# A nanobody against YhbY, mutation by mutation

A proline at the start of a helix is the landmark of this site on YhbY, a ribosome assembly RNA-binding protein from Peptoniphilaceae. The starting nanobody surrounds its ring with aromatic and aliphatic side chains. All structures here are computed, and the effect of each mutation is inferred from a model's assessment of the interface, not measured.

Target sequence: MITGKQRAQLKRLSHGMKPLMQIGKNGITPGVIEQIDKLLEDHELVKIALLQNTAVELNEAAQILTEALDAEFVQGIGSKLTLYRPAKEDPVIVLE

Starting nanobody: QLQLVESGGGLVQAGGSLRLSCTASGRVKYMGWFRQGPGKEREFVALIFWNSGKTYYADSVKGRFTISRDNAKNTLYLQMNSLKSEDTAVYYCAAIADRGSDDESYGYWGKGTRVTVSS

Structure prediction before any mutation:
């Protein structure tokens, strides 16, 4: 579990990032989880956009994805969700 | 390879009830139900995390559908009450396998079971 200081650092790093992925009206399918898993391993810090017609609220999506992926919640604003998980090999982001 | 086998679909009158089952051949992190109605894209219905028992539902089914699991039988259930014609769909079981130390997330789909709700 990351500290408040570490979360603030990750928020700063994520500022201006474009979403790497969108979740649409099909919701959080196994395929969506597989894709985010790969994105987290490749990028460690990932921003995801929830489209207006999703069946899942942003807070529910955060809970589902963090539990399914063993990831940390960084930020949820509007329709955007930011997650963090250090890469298993050669992590790049060094937390404060 | 995780296999998912659904059963329990059928024809039912509006206002009626039906219970779907899905048996998984191996360990899972989460299981859930999705559905695809005529001429529609596949949509989320409900899911359950296997270990914690936490559940989540689409707004359209809250209060009418109940997802549950039987750990001993490795079986997922969906109890559908107060069925409406708009619930007509092929219902798919979905799962994320629990592969132990590999930590890779692999998603699997069942072949689906048809539910038809007549008026």
């Amino acid at each position: 579990m990351i500290t408040g200081k570490q979360r603030a650092q990750l928020k700063r790093l994520s500022h201006g990032m474009k979403p790497l992925m969108q979740i649409g009206k099909n919701g959080i399918t196994p395929g969506v989880i597989e894709q985010i898993d790969k994105l987290l391993e490749d990028h460690e810090l990932v921003k995801i956009a929830l489209l207006q017609n999703t069946a899942v609220e942003l807070n529910e999506a955060a809970q589902i994805l963090t539990e399914a992926l063993d990831a940390e919640f960084v930020q949820g604003i509007g329709s955007k969700l930011t997650l963090y998980r250090p890469a298993k090999e050669d992590p790049v982001i060094v937390l404060e | 390879q995780l296999q998912l086998v659904e059963s329990g679909g059928g024809l039912v009158q509006a206002g009626g009830s039906l219970r779907l089952s899905c048996t998984a051949s191996g360990r899972v992190k989460y299981m859930g139900w999705f559905r695809q109605g005529p001429g529609k894209e596949r949509e989320f219905v409900a899911l359950i995390f296997w270990n914690s028992g936490k559940t989540y539902y689409a707004d359209s089914v809250k209060g009418r559908f109940t997802i549950s699991r039987d750990n001993a039988k490795n079986t997922l259930y969906l109890q559908m009450n107060s069925l409406k014609s708009e619930d007509t769909a092929v219902y798919y079981c979905a799962a994320i396998a629990d592969r132990g130390s590999d930590d890779e997330s692999y998603g699997y789909w069942g072949k689906g079971t048809r539910v038809t709700v007549s008026s």

Numbering is sequential along each chain and follows no antibody scheme. The proline is target P30, which shares its helix with I33, E34 and D37. A second target helix presents E60, Q63, I64, E67 and A68, with D70 in the loop beyond. Every mutation is made in the binder and compared with the parent sequence, meaning the best design up to that point.

## Design 1: Y30F

Binder Y30, in CDR1, lies against target I33 and hydrogen-bonds to the backbone of I28. In mutant Y30F, predicted target binding is preserved.

F30 loses the hydrogen bond but touches both I33 and A68, so the hydroxyl appears dispensable while nonpolar contact remains. The parent sequence keeps Y30.

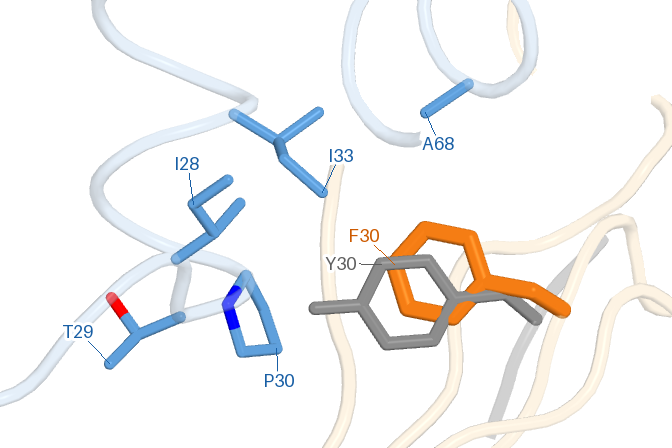
Y30F near target I28, T29, P30, I33 and A68, with the old side chain gray, the new one orange and target residues blue. In every panel, a dashed line is a polar contact in that particular model; the text counts only contacts that most of the models share.

## Design 2: K54N

Binder K54, in CDR2, forms a salt bridge with target E67. In the computational screen, K54N is predicted to strengthen binding.

N54 hydrogen-bonds to the same glutamate, and binder K29 gains contact with target A68. An exposed salt bridge is often worth little, and a short amide may engage E67 at less cost in flexibility than a long lysine. K54N is carried forward.

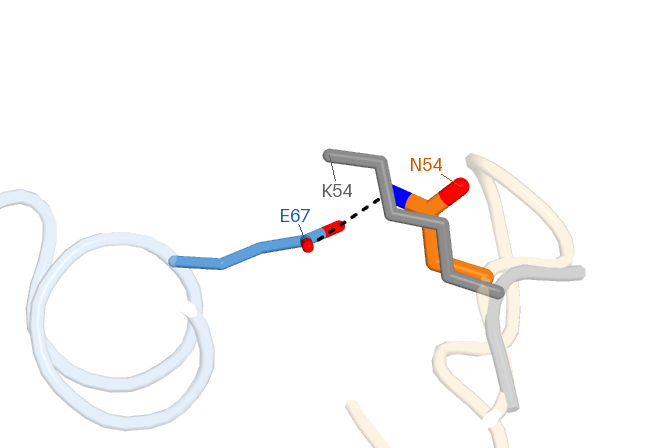
K54N beside target E67.

## Design 3: Y56T

Binder Y56, just past CDR2, lies across target E60, Q63 and I64. Honestly, the Y56T mutant looks like a big step backward in the prediction.

The model cannot place this variant reliably, so there are no new contacts to read. Threonine is probably too short to cover the helical surface that the ring spans.

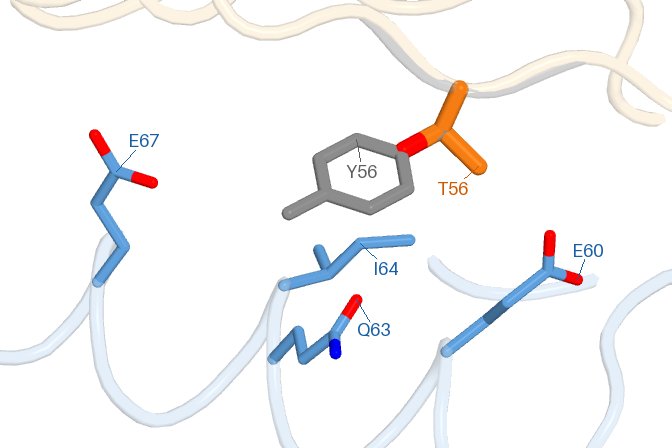
Y56T laid onto the parent sequence's pose, with target E60, Q63, I64 and E67.

## Design 4: S105N

Binder S105, in CDR3, only grazes target E34 and D37. S105N has a neutral influence on modelled binding.

N105 reaches target I33 and hydrogen-bonds to D37 through both backbone and side chain, while binder K29 loses its packing against target A68. The gains may be offset by that loss, or by the cost of stripping water from the amide. The parent sequence is unchanged.

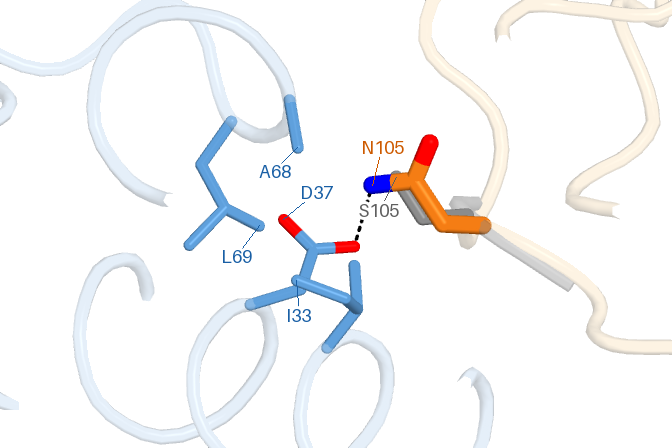
S105N with target I33, D37, A68 and L69.

## Design 5: Y108M

Binder Y108, at the end of CDR3, makes glancing contact with target P30. When Y108M is applied, binding is expected to persist essentially unchanged.

M108 is just as peripheral, and binder E104 now sits near the like-charged target D37. Neither side chain at 108 seems to bury enough against the proline to matter, and the tyrosine stays.

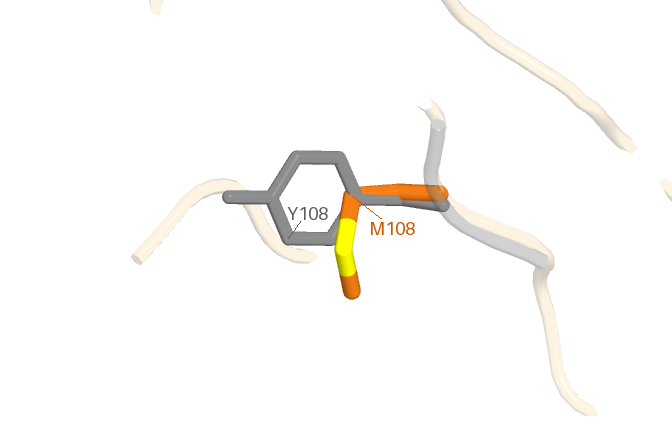
Y108M, with no target residue close enough to be drawn.

## Design 6: L47I

Binder L47, on the framework face, rests against target I64. In mutant L47I, computed binding is maintained.

I47 touches the same residue. The two isomers offer similar hydrophobic bulk, and this contact apparently tolerates moving the branch point. With nothing gained, the parent sequence keeps leucine.

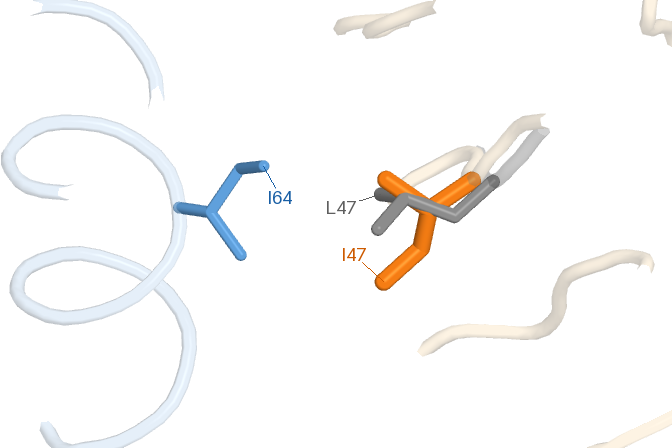
L47I against target I64.

## Design 7: L47P

The same binder leucine, with its contact to target I64, now becomes proline. The screen predicts that L47P greatly weakens binding.

No dependable bound arrangement emerges. Proline lacks the amide hydrogen used in strand pairing and restricts the backbone, so it may distort the framework sheet as well as shrink the contact. Isoleucine poses neither problem.

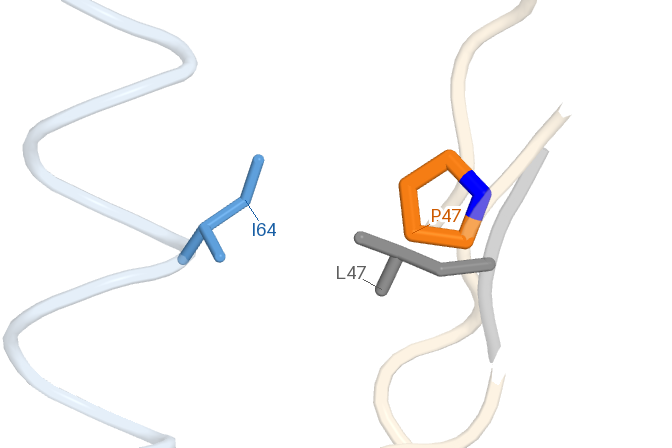
L47P next to target I64.

## Design 8: F49V

Binder F49, at the start of CDR2, covers target I64, E67 and A68. Frankly, the modelled F49V mutant looks like a major setback.

Its position on the target becomes uncertain. Valine is hydrophobic too, so the likely deficit is reach: it cannot bridge adjacent helical turns as a phenyl ring does. F49 is retained.

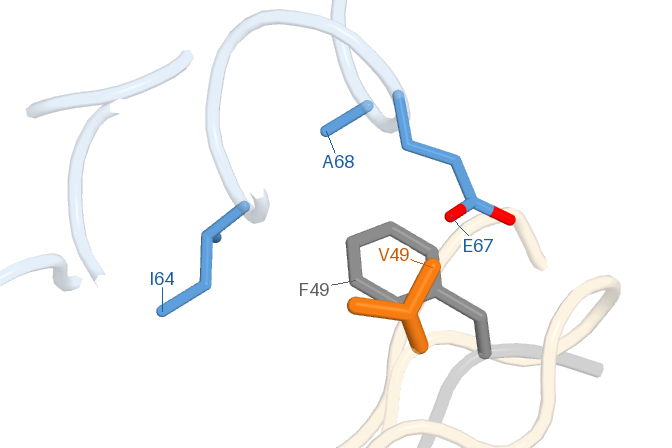
F49V facing target I64, E67 and A68.

## Design 9: Y30F on the K54N background

In the current parent sequence, binder Y30 touches target I33 and A68, without its initial hydrogen bond to I28. Here Y30F has a neutral influence on predicted binding.

F30 keeps both contacts, which again suggests that the hydroxyl contributes little. The mutation is not carried forward.

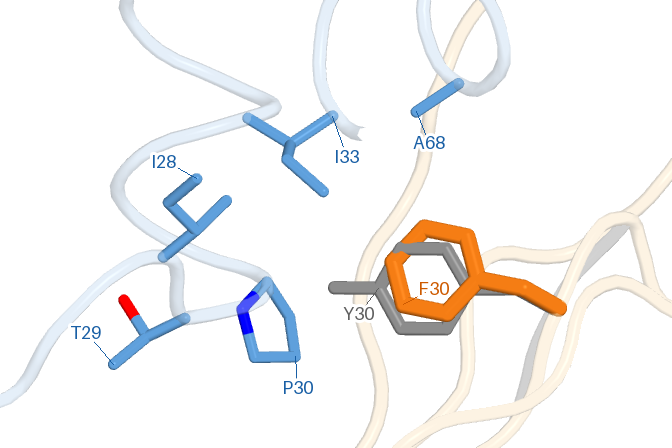
Y30F among target I28, T29, P30, I33 and A68.

## Design 10: S52R

Binder S52, in the CDR2 turn, hydrogen-bonds to target E67 alongside binder N54. When S52R is applied, the predicted hold on the target weakens sharply.

Arginine could pair with glutamate in principle, but the model finds no convincing complex. The turn probably approaches E67 so closely that a small hydroxyl fits where a long side chain cannot. Serine stays.

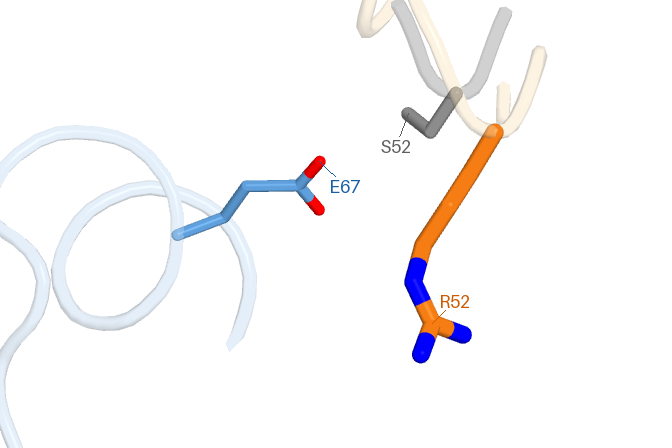
S52R beside target E67.

## Design 11: I96E

Binder I96, in CDR3, sits against target P30 and I33. In mutant I96E, predicted target binding is diminished.

The new pose is too uncertain to interpret. A plausible cause is the cost of burying a carboxylate against nonpolar residues, on a helix that already carries the acidic E34 and D37. The parent sequence keeps I96.

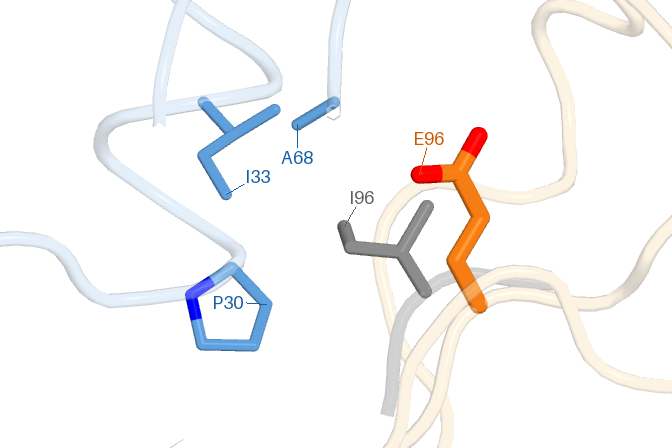
I96E with target P30, I33 and A68.

## Design 12: K29Y

Binder K29, in CDR1, leans on target A68, hydrogen-bonds to its backbone and forms a salt bridge with D70. In the screen, K29Y is predicted to weaken binding severely.

The variant has no trustworthy placement. Lysine's positive charge suits the exposed carbonyls at a helix's C-terminal end and the neighbouring aspartate, and a bulky neutral ring presumably cannot stand in for it. K29 remains.

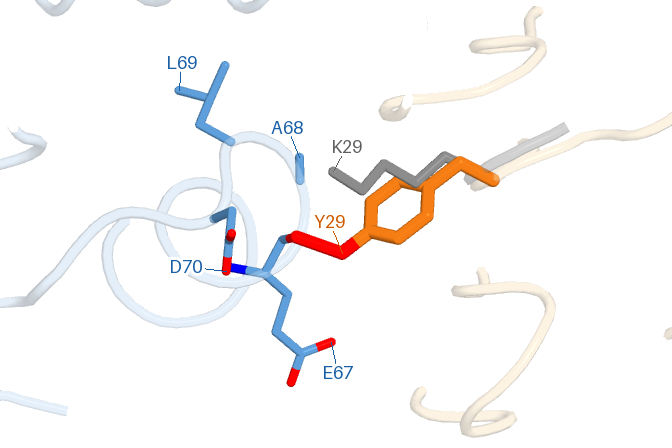
K29Y near target E67, A68, L69 and D70.

## Design 13: S105T

Binder S105 is still only brushing target E34 and D37. The S105T mutant honestly looks like an improvement in the prediction.

T105 packs against both residues and hydrogen-bonds to D37. Asparagine also bonds to D37, with no net benefit, so the difference may lie in threonine's branched shape, which adds packing and could steady the loop. S105T joins K54N in the parent sequence.

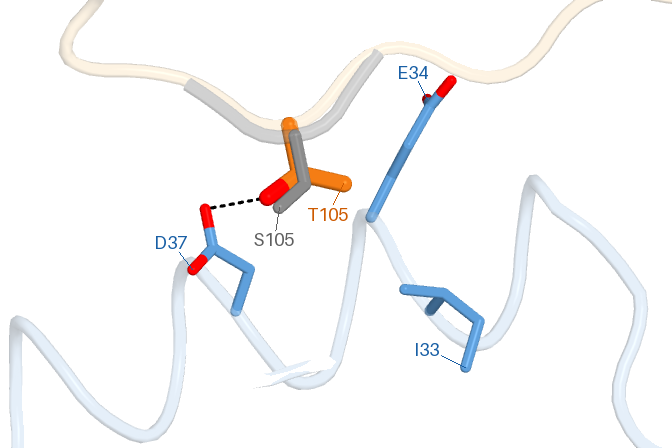
S105T alongside target I33, E34 and D37.

## Design 14: S52Y

Binder S52, hydrogen-bonded to target E67, is exchanged for another hydroxyl-bearing residue. In the model, S52Y strongly disfavors binding to the target.

The complex is left poorly defined. Tyrosine holds its hydroxyl much farther from the backbone, and since the chemically different arginine fares similarly, excess size is the simplest explanation. The mutation is dropped.

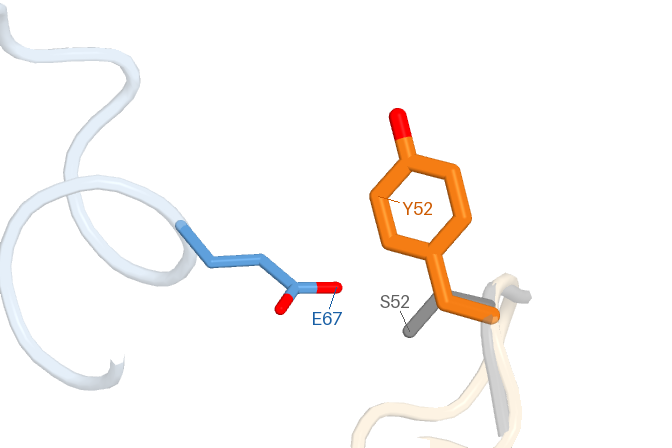
S52Y laid onto the parent sequence's pose, beside target E67.

## Design 15: N54Y

Binder N54 also offers a hydrogen bond to target E67. When N54Y is applied, binding is expected to weaken greatly.

There is no reliable pose to inspect. Lysine and asparagine can each bring a donor to E67, whereas a rigid ring may overshoot it or crowd the helix. The parent sequence keeps N54.

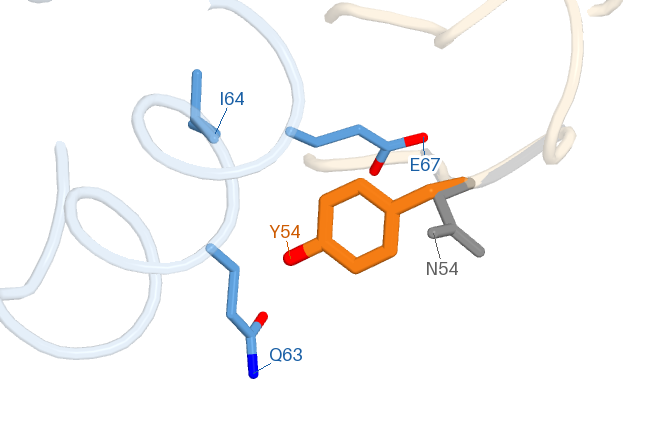
N54Y laid onto the parent sequence's pose, with target Q63, I64 and E67.

## Design 16: Y30M

Binder Y30 touches both target helices, at I33 and A68. In mutant Y30M, computed binding is greatly enhanced.

M30 has the same partners, so its contacts alone do not explain the gain. Elsewhere, binder Y56 gains a hydrogen bond to target Q63, and the backbone of binder S101 bonds to target K88. Flexible methionine may fit between the helices better than either aromatic ring, letting the whole interface settle. Y30M is carried forward.

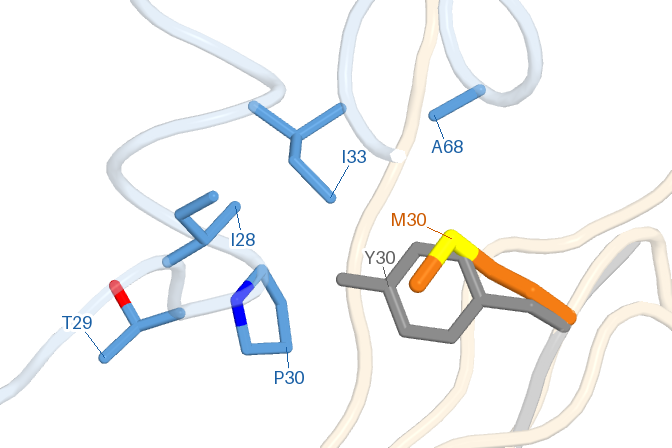
Y30M among target I28, T29, P30, I33 and A68.

## Design 17: Y106L

Binder Y106, in CDR3, skims target E34. The screen predicts that Y106L leaves binding about unchanged.

L106 rests against target D37, but binder K29 loses its hydrogen bond to the target A68 backbone, and binder F44 parts from target A55 and V56. These changes may roughly cancel, or each may count for little. Y106 stays.

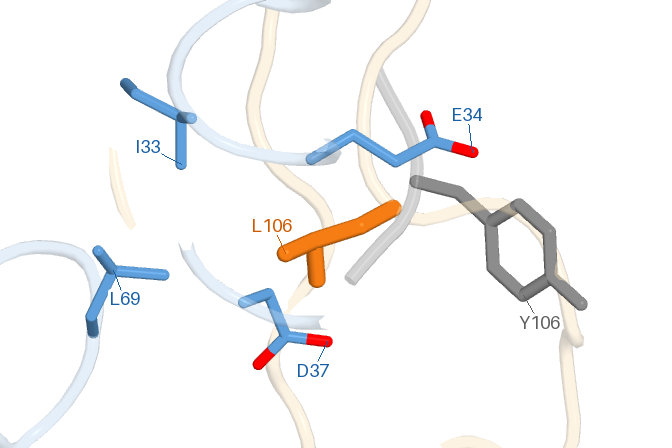
Y106L near target I33, E34, D37 and L69.

## Design 18: Y56S

Binder Y56 now lies across target E60, Q63 and I64 while hydrogen-bonding to Q63. Frankly, the predicted Y56S mutant looks like a large step backward.

S56 touches E60 and hydrogen-bonds to it, but reaches neither Q63 nor I64. Together with Y56T, this suggests that a small hydroxyl side chain cannot replace the ring's broad surface. The parent sequence stands.

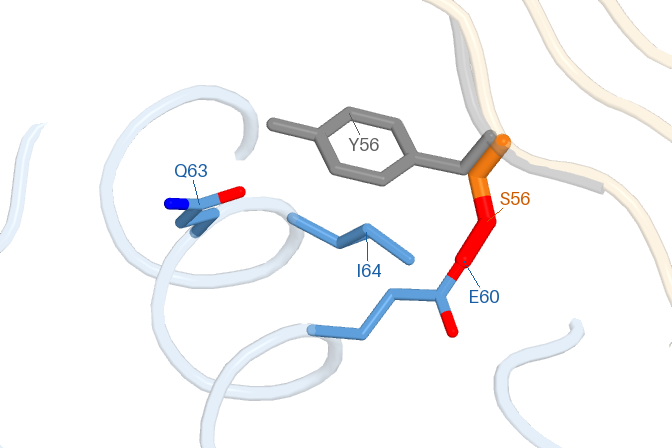
Y56S beside target E60, Q63 and I64.

## Y30M+K54N+S105T

The best design of the series is Y30M+K54N+S105T. Its predicted binding ranks far above that of the start, and its interface is modelled with confidence.

Final nanobody: QLQLVESGGGLVQAGGSLRLSCTASGRVKMMGWFRQGPGKEREFVALIFWNSGNTYYADSVKGRFTISRDNAKNTLYLQMNSLKSEDTAVYYCAAIADRGSDDETYGYWGKGTRVTVSS

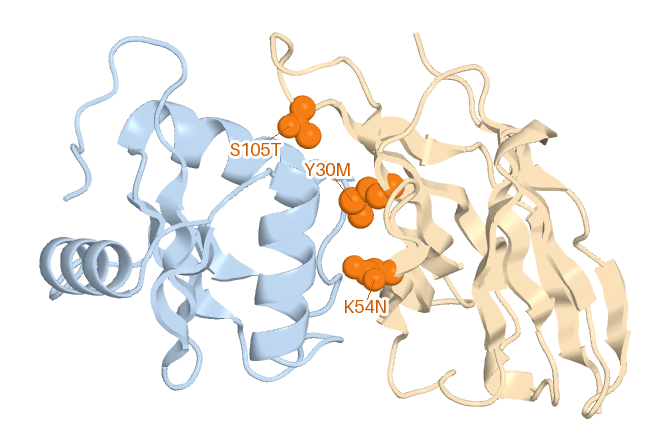
The whole final complex, with the target pale blue, the binder pale orange and the side chains of Y30M+K54N+S105T as orange spheres.

## What YhbY wants from a binder

The predictions favor a hydrophobic surface spanning both target helices. Around target I64, they favor large rings at binder 49 and 56, with leucine or isoleucine at 47. At binder 30, between target I33 and A68, methionine ranks well above tyrosine, while phenylalanine only matches tyrosine. Target P30 is enclosed by binder F34, A94, I96 and W109, although only I96 is probed here.

Around that surface, the predictions favor polar groups of suitable length: binder S52 and N54 for target E67, binder T105 for target D37, and binder K29 for the helix end at target A68 and D70. Modelled salt bridges from binder E41 and K62 to target K25 and E60, respectively, remain untested. Binder positions 106 and 108 each tolerate the one mutation tried.

The predictions argue against shrinking the rings at binder 49 or 56, putting proline at 47, or placing an acid at 96. They also disfavor tyrosine at 29 or 54, and both of the bulky side chains tried at 52, even the one whose charge complements the target.